Client: The target is 8-oxo-dGTP diphosphatase from Gammaproteobacteria.

Target sequence: MSVSIAKTKRIHVAVGVIMNSDNQILLAKRLNHLHQGGKWEFPGGKVEQGESVTQALTRELKEEVDLTITDTSSLMTISHDYPDKQVLLDIHWVTGFTGEAHGIEGQLVKWVSKLDLQDYDFPDANKPIIDKILELES

Starting minibinder: MSQAEIDAMPMTPAEKRRVIAILREQIAVYRRIVRETGSEDARMILRMLENNLRRAENGELTRLEGRRAYRMALRFKQKLEGPQ

Predicted complex (target, then binder):
């Protein structure tokens, strides 16, 4: 006798830790009416069918903050299990880009030094990313 | 044909229907949010959704613009729900 386990939805999210030549990281403030509104986050979004993580980052960063990215590298992954879904955060450094960052959808964006990241309110799910950034040299 | 040339083409009828459907759905949601909360952030998103719907209905969106309008609407739908 076999027991069938219901499939849990799996969601793959690309997350960009964008760093400029002054070693500042780009944050975006979530609009107030949204879930966890008013908290800060890294730009990114869902990896769509047929996309690589790099392709998703390229698309999302252009659409959200108006940056054209040219250089990325893997930083970490984080898995979150929720009752009805599993979310994989696939976090990449973005160190090569052109353009002037601004919130295309009206969100506030800000360049923040790595040491100042601790002063910003992030969703709990994203806090391991800050920990990793602070753990790494300079 | 290059991806840039494909992206500049008008939406197919199926693409247009899909874009209009999500825009109408989310406009209804955002009208409620604005009515209930008075949120300026929500009003800004509502204006963007309404502008995209008008353009889609009038045949003014390229395929690329339609995909971007769809993704914007979907992104905000998902962010209303959470967790990310």
């Amino acid at each position: 006798m076999s027991v069938s386990i219901a499939k849990t939805k799996r969601i793959h999210v690309a997350v960009g830790v964008i760093m400029n030549s002054d070693n500042q990281i780009l944050l975006a403030k979530r609009l107030n009416h949204l879930h966890q509104g008013g908290k800060w986050e890294f730009p990114g979004g869902k990896v769509e069918q047929g996309e690589s993580v790099t392709q998703a980052l390229t698309r999302e960063l252009k659409e959200e903050v108006d940056l054209t990215i040219t250089d990325t590298s893997s930083l970490m992954t984080i898995s979150h299990d929720y009752p009805d879904k599993q979310v994989l955060l696939d976090i990449h450094w973005v160190t090569g880009f052109t353009g002037e960052a601004h919130g295309i959808e009206g969100q506030l964006v800000k360049w923040v030094s790595k040491l100042d990241l601790q002063d910003y309110d992030f969703p709990d799910a994203n806090k391991p990313i800050i920990d990793k950034i602070l753990e790494l040299e300079s | 044909m290059s991806q840039a040339e494909i992206d500049a083409m008008p939406m197919t009828p199926a693409e247009k229907r899909r874009v209009i459907a999500i825009l109408r759905e989310q406009i209804a949601v955002y009208r409620r949010i604005v009515r209930e909360t008075g949120s300026e952030d929500a009003r800004m998103i509502l204006r963007m959704l309404e502008n995209n719907l008008r353009r889609a209905e009038n045949g003014e969106l390229t395929r690329l613009e339609g995909r971007r309008a769809y993704r914007m609407a979907l992104r905000f739908k998902q962010k209303l729900e959470g967790p990310q």

Consultant: All the structures and binding effects we discuss are predicted rather than measured.

Client: Could you help me understand how M48Y+K79H affects the binder's recognition of the target?

Consultant: Predicted recognition suffers badly, so the starting design remains our baseline. Binder Met48 only grazes the target, but Lys79 forms a salt bridge with target Glu41, rests against Leu34 and shares a backbone hydrogen bond with His35. The variant has no reliable bound arrangement. Histidine, shorter and mostly neutral, probably cannot keep that bridge, though the tyrosine may share the blame.

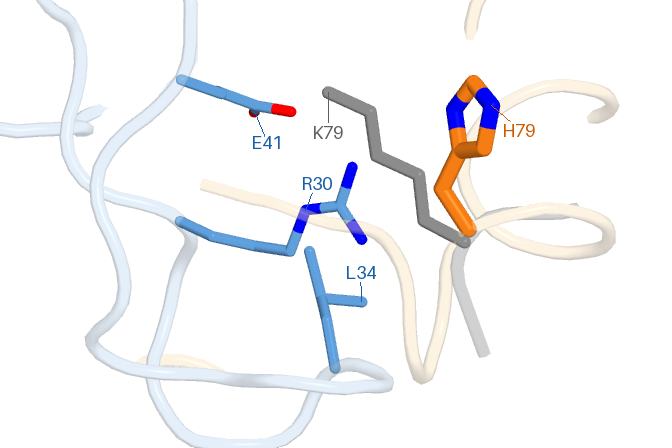
K79H is overlaid on the earlier design's pose, with the old side chain gray, the new one orange, and target Arg30, Leu34 and Glu41 blue. Throughout, dashed lines are the polar contacts of just the one model drawn; the discussion ignores those that don't recur across predictions.

Client: In what direction, if any, would R68M+L80Q move binding?

Consultant: Sharply downward, the predictions say. In the baseline, binder Arg68 lies against target Glu63, and binder Leu80 against target Leu34. The variant cannot be placed with confidence. It removes a positive charge beside an acid and makes a hydrophobic contact polar, and either could be costly.

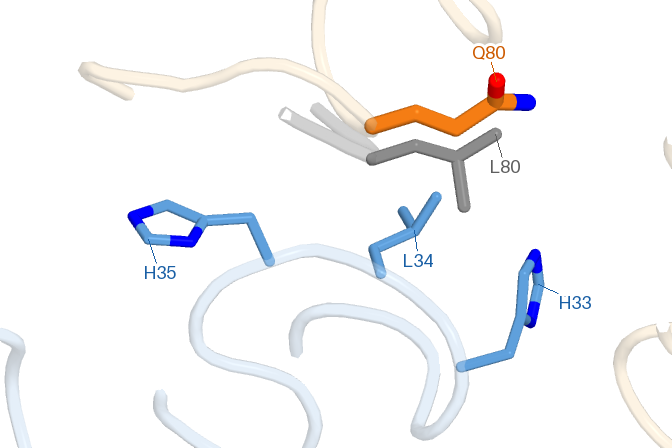
L80Q is shown with target His33, Leu34 and His35.

Client: Is the Q84I variant worth pursuing for binding?

Consultant: Yes, it is predicted to bind far better and becomes the baseline. Gln84, at the tip of the binder's C-terminal loop, merely brushes target Arg30, whereas isoleucine settles against target Val87. That nonpolar spot on a strand seems to suit a hydrophobic side chain better than an amide.

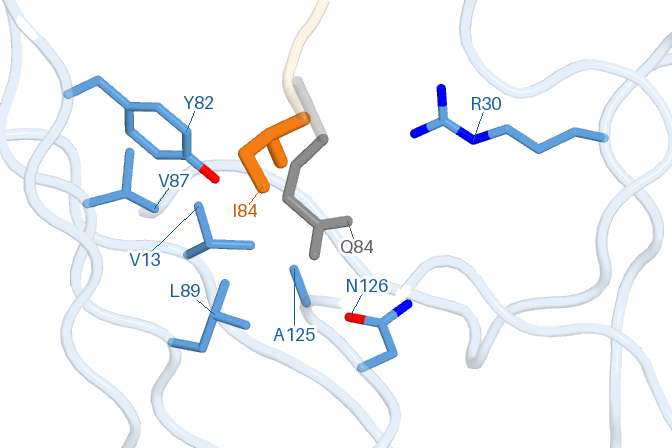
Q84I is shown with target Val13, Arg30, Tyr82, Val87 and Leu89.

Client: What does R75M+E81D do to recognition?

Consultant: It is expected to suffer severely. From helix 4, binder Arg75 forms salt bridges with target Glu60, Glu63 and Glu105, while binder Glu81 hardly reaches target His35. No dependable complex emerges for the variant. Losing the charge that complements this acidic cluster is the likelier cause, although the changes are not separated.

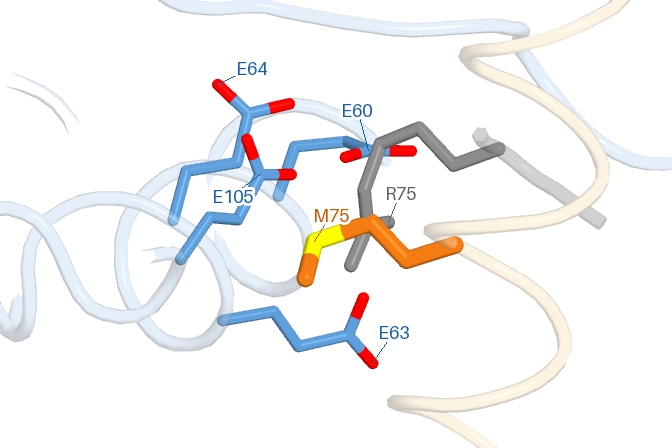
R75M is shown with target Glu60, Glu63, Glu64 and Glu105.

Client: Which way, if at all, does M44V shift binding?

Consultant: Downward, as modelled. Met44, on binder helix 3, reaches target Leu31 and Gly106, but valine only skims Glu105. Binder Lys79 also loses its bridge to target Glu41, and the tail's contacts rearrange. Valine branches close to the backbone and suits helices less well, so it may disturb how the binder sits.

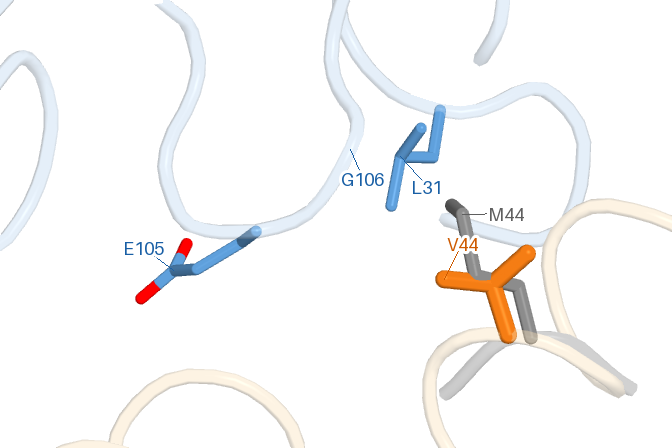
M44V is shown with target Leu31, Glu105 and Gly106.

Client: Does D41Q merit pursuing?

Consultant: No, its predicted binding is worse. Like Asp41 on binder helix 3, glutamine touches target Leu31 and hydrogen bonds to the Asn32 backbone, so the local contacts don't explain the drop. Some packing is gained elsewhere, but binder Met44 leaves target Leu31. Perhaps the longer, neutral side chain nudges the helix.

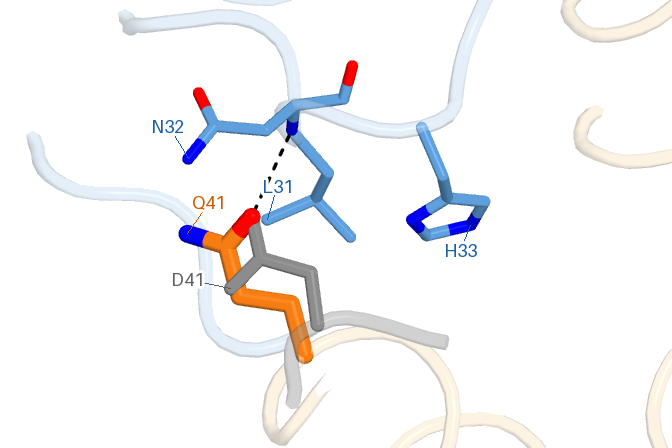
D41Q is shown with target Leu31, Asn32 and His33.

Client: I wonder how R71H affects recognition.

Consultant: Computed recognition improves, and R71H joins Q84I in the baseline. Arg71, on binder helix 4, forms a salt bridge with target Glu63 but sits close to the positive target Arg59. Histidine fits against both and hydrogen bonds to Glu63. It plausibly relieves the repulsion while keeping a polar link. Binder Pro83 also gains a backbone hydrogen bond to target His35.

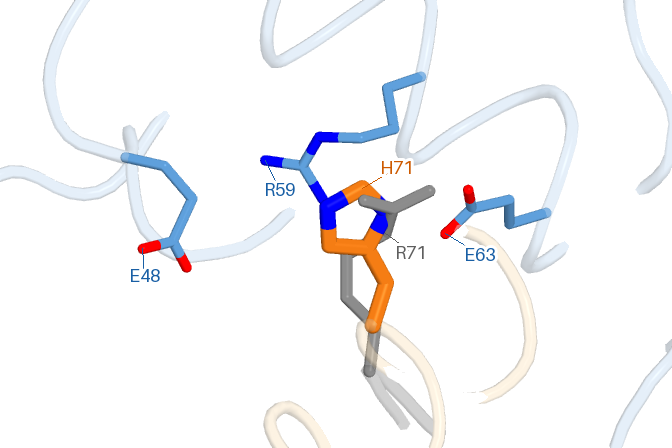
R71H is shown with target Glu48, Arg59 and Glu63.

Client: In what direction, if any, does D41V take binding?

Consultant: Steeply downward in the prediction. Valine still meets target Leu31, but binder Asp41's hydrogen bond to the target Asn32 backbone is gone. Binder Met44 and Ile45 also lose their hold on Leu31. Since glutamine falls short too, I infer that a short, acidic side chain best seats helix 3 against this target loop.

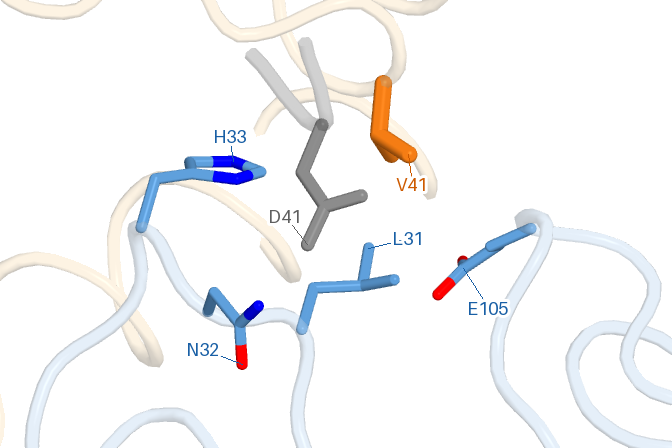
D41V is shown with target Leu31, Asn32, His33 and Glu105.

Client: Is M72Y worth taking further?

Consultant: No, it is modelled to bind far worse. At this position on binder helix 4, methionine and tyrosine both scarcely touch target Glu105. Elsewhere, binder Lys79 gains a bridge to Glu105, but binder Asp41 loses its bond to target Asn32, and binder Met44 parts from target Leu31 and Gly106. The bulky ring may displace helix 3.

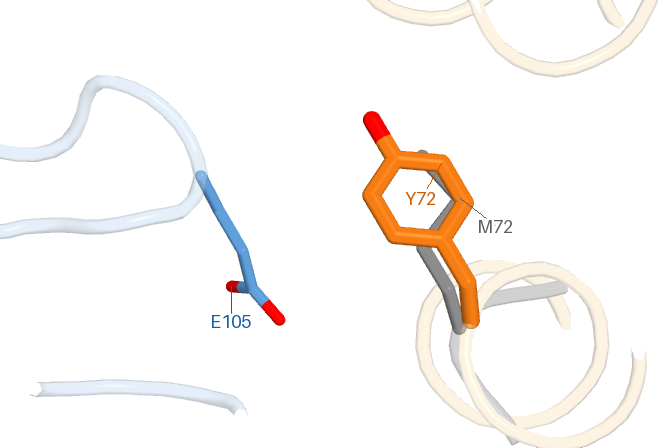
M72Y is shown with target Glu105.

Client: And how well does the binder recognise the target with M72R?

Consultant: Much less well, by prediction. Arginine turns that glancing contact into a salt bridge with target Glu105 and hydrogen bonds to the target Glu63 backbone. However, binder His71 loses its bond to Glu63, and binder Met44 comes off target Leu31. As with tyrosine, accommodating a larger residue seems to cost more than it adds.

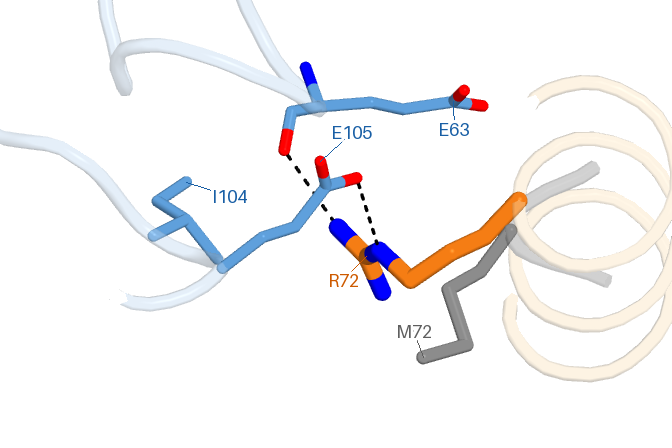
M72R is shown with target Glu63, Ile104 and Glu105.

Client: Where, if anywhere, would I45V+Q78F move binding?

Consultant: Upward, as computed, and both changes enter the baseline. Gln78, on binder helix 4, lies against target Lys46. Phenylalanine keeps that contact and adds Ile11 and Val13 on a target strand. Binder Val45 has less contact with target Leu31 than isoleucine does, while binder Asp41 gains a hydrogen bond to target Asn32. Covering the hydrophobic strand is the likely benefit, but neither change is assessed alone.

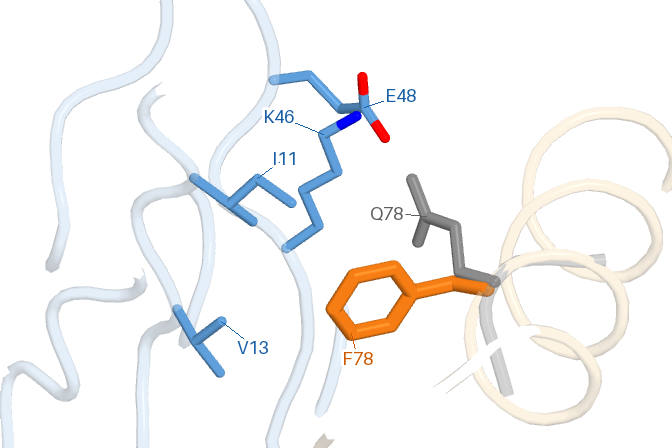
Q78F is shown with target Ile11, Val13, Lys46 and Glu48.

Client: Should we pursue A42Y+R75Y?

Consultant: No, expected binding is far worse. The small binder Ala42 sits against target His33, and binder Arg75 pairs with the target's glutamate cluster. With tyrosine at both positions, there is no trustworthy placement to inspect. Crowding at the first and lost charge at the second are both plausible.

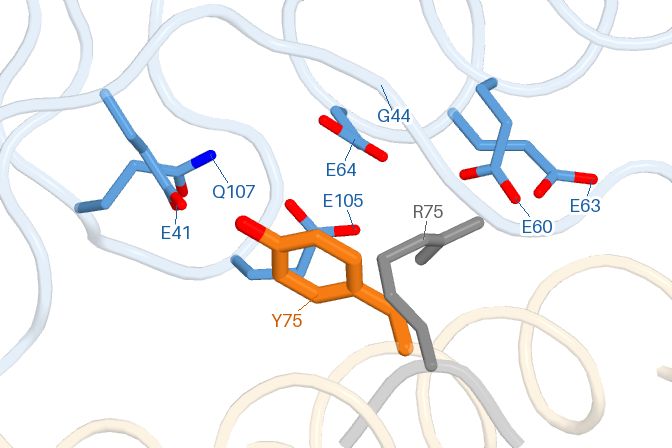
R75Y is shown with target Glu41, Glu60, Glu63, Glu64 and Glu105.

Client: Can you explain the effect of F76Y+G82S on recognition?

Consultant: Predicted recognition suffers greatly. Tyrosine keeps binder Phe76's contacts with target Leu31, Leu34 and Glu105, adding a hydrogen bond to Glu105. Serine replaces the barely engaged binder Gly82 and makes a backbone hydrogen bond with target Arg30. Yet the tail shifts: binder Pro83 loses its bond to target His35 and contact with Lys85, and binder Ile84 leaves target Tyr82. The tail may need glycine's flexibility, or the tyrosine hydroxyl may be costly to bury.

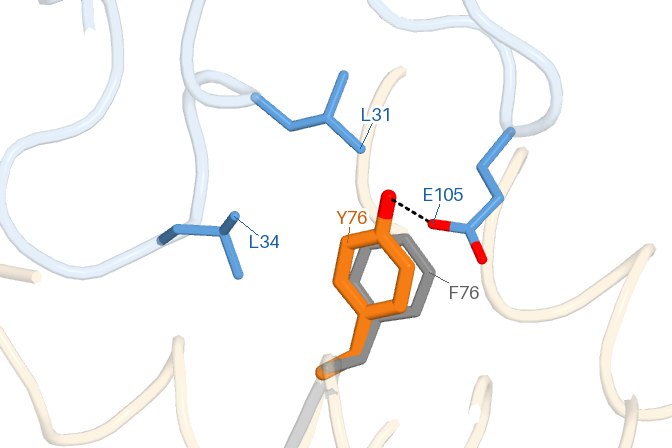
F76Y is shown with target Leu31, Leu34 and Glu105.

Client: Does Y30H+P83V move binding in either direction?

Consultant: No, modelled binding stays about level, so the baseline stands. On binder helix 2, histidine reproduces Tyr30's packing and hydrogen bond with target His33. Valine trades binder Pro83's links to target His35 and Tyr82 for Ile11, keeping Lys85. Elsewhere, packing around target His33 grows while binder His71 loses target Glu63, so gains and losses may cancel.

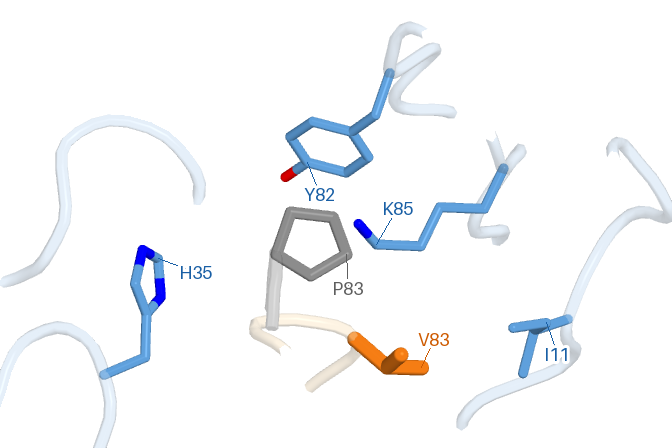
P83V is shown with target Ile11, His35, Tyr82 and Lys85.

Client: Is P83I a variant to pursue?

Consultant: No, it is predicted to bind far worse. Isoleucine touches target Ile11, Lys85 and Val87, but gives up proline's links to His35 and Tyr82. Binder Asp41 loses a bond to target Asn32, and binder His71 switches from target Glu63 to Glu48. Valine shares several of these losses, so contacts don't fully explain the gap. Isoleucine's extra bulk may matter, or Y30H may compensate in the valine variant.

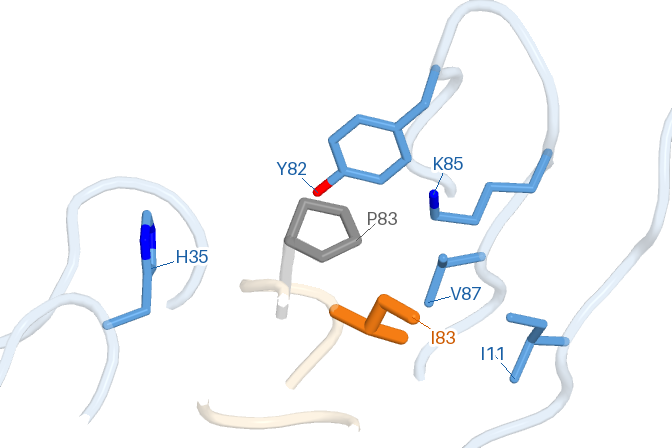
P83I is shown with target Ile11, His35, Tyr82, Lys85 and Val87.

Client: How does recognition respond to M44S?

Consultant: It looks essentially the same in the prediction, and the baseline keeps Met44. Serine makes no lasting contact where methionine meets target Leu31 and Gly106, and binder Phe78 slips off target Lys46. Methionine's packing therefore seems dispensable here. The cost of M44V may reflect valine's shape, though that comparison uses an earlier baseline.

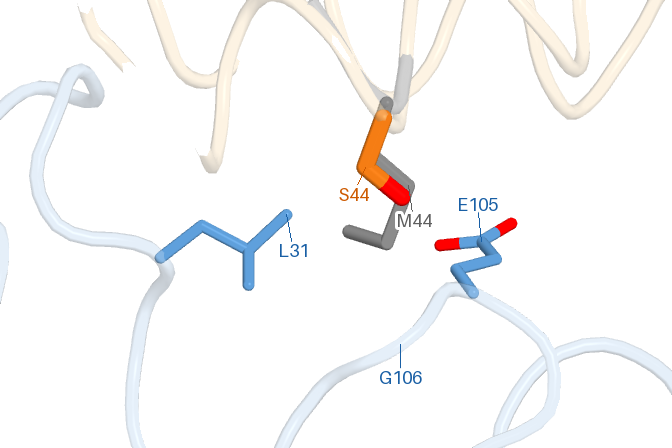
M44S is shown with target Leu31, Glu105 and Gly106.

Client: Which way, if any, would L74K+F76K send binding?

Consultant: Neither; computed binding roughly stays put, as does the baseline. Binder Leu74 hardly meets target Glu48, whereas lysine forms a salt bridge with it. Binder Lys76 gives up phenylalanine's contacts with target Leu31 and Leu34 but bridges to Glu105. The new charge pairs may offset the lost hydrophobic packing.

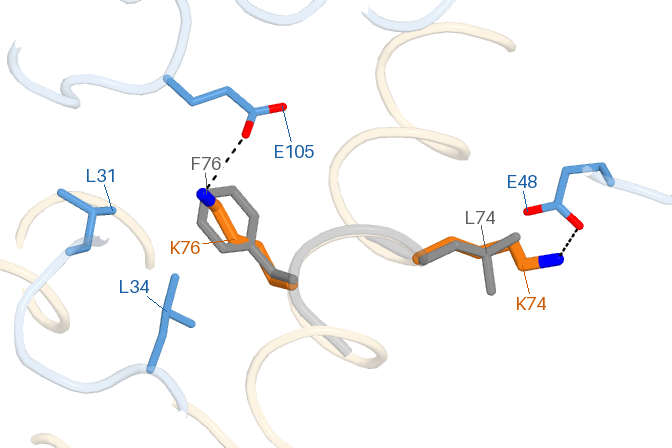
F76K and L74K are shown with target Leu31, Leu34, Glu48 and Glu105.

Client: Is I84V worth adopting?

Consultant: Not for binding, which is predicted to be about unchanged, so binder Ile84 stays. Valine keeps the contact with target Val87 and the backbone hydrogen bond to Arg30, losing Tyr82. A smaller hydrophobic residue apparently suffices.

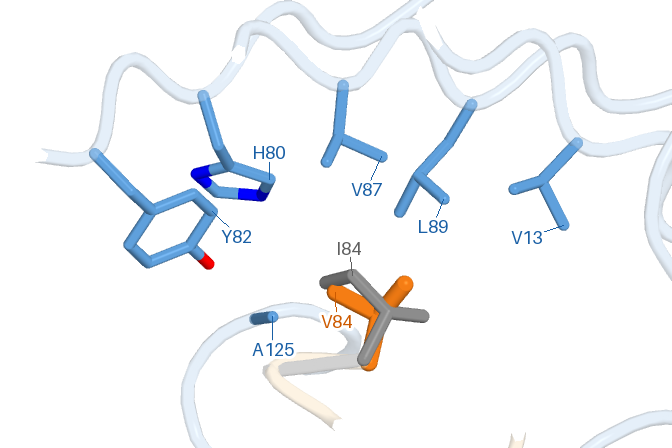
I84V is shown with target Val13, Tyr82, Val87 and Leu89.

Client: Which design comes out best overall?

Consultant: The one carrying I45V+R71H+Q78F+Q84I. It is predicted to bind far better than the start, with a confidently modelled interface.

Its sequence is: MSQAEIDAMPMTPAEKRRVIAILREQIAVYRRIVRETGSEDARMVLRMLENNLRRAENGELTRLEGRRAYHMALRFKFKLEGPI

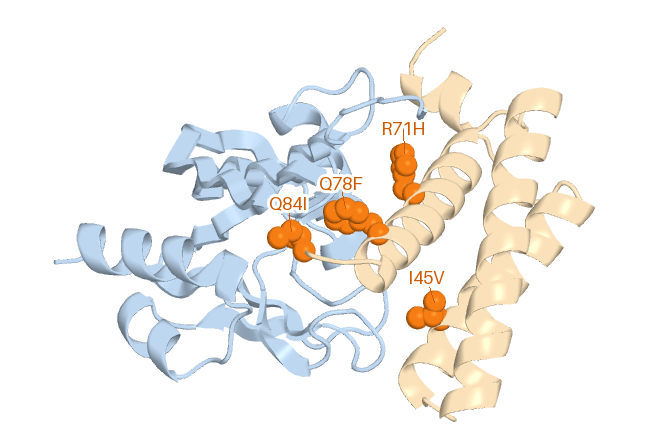
The final complex is shown with the target pale blue, the binder pale orange, and side chains that differ from the start as orange spheres.

Client: So what does this target want from a binder?

Consultant: The predictions favor positive side chains on helix 4 facing the target's acids: binder Arg75 at target Glu60, Glu63 and Glu105, and binder Lys79 at target Glu41. The evidence for both comes from paired changes, as it does for keeping binder Ala42, Arg68 and Leu80. Beside target Arg59, however, a mostly neutral hydrogen bonder such as binder His71 is preferred to arginine.

They also favor hydrophobic cover for the target's strands, with isoleucine or valine at binder position 84 against target Val87, and probably binder Phe78 over target Ile11 and Val13. The target loop from Leu31 to His35 is best met by the short, acidic binder Asp41, with binder Phe76 and Leu80 packing nearby.

On the binder, position 44 tolerates serine, and position 76 accepts lysine alongside L74K. The predictions argue against valine at 44, glutamine or valine at 41, larger residues in place of Met72, isoleucine in place of Pro83, and F76Y+G82S. Several of those add a contact while disturbing others, so judge each change by the whole interface.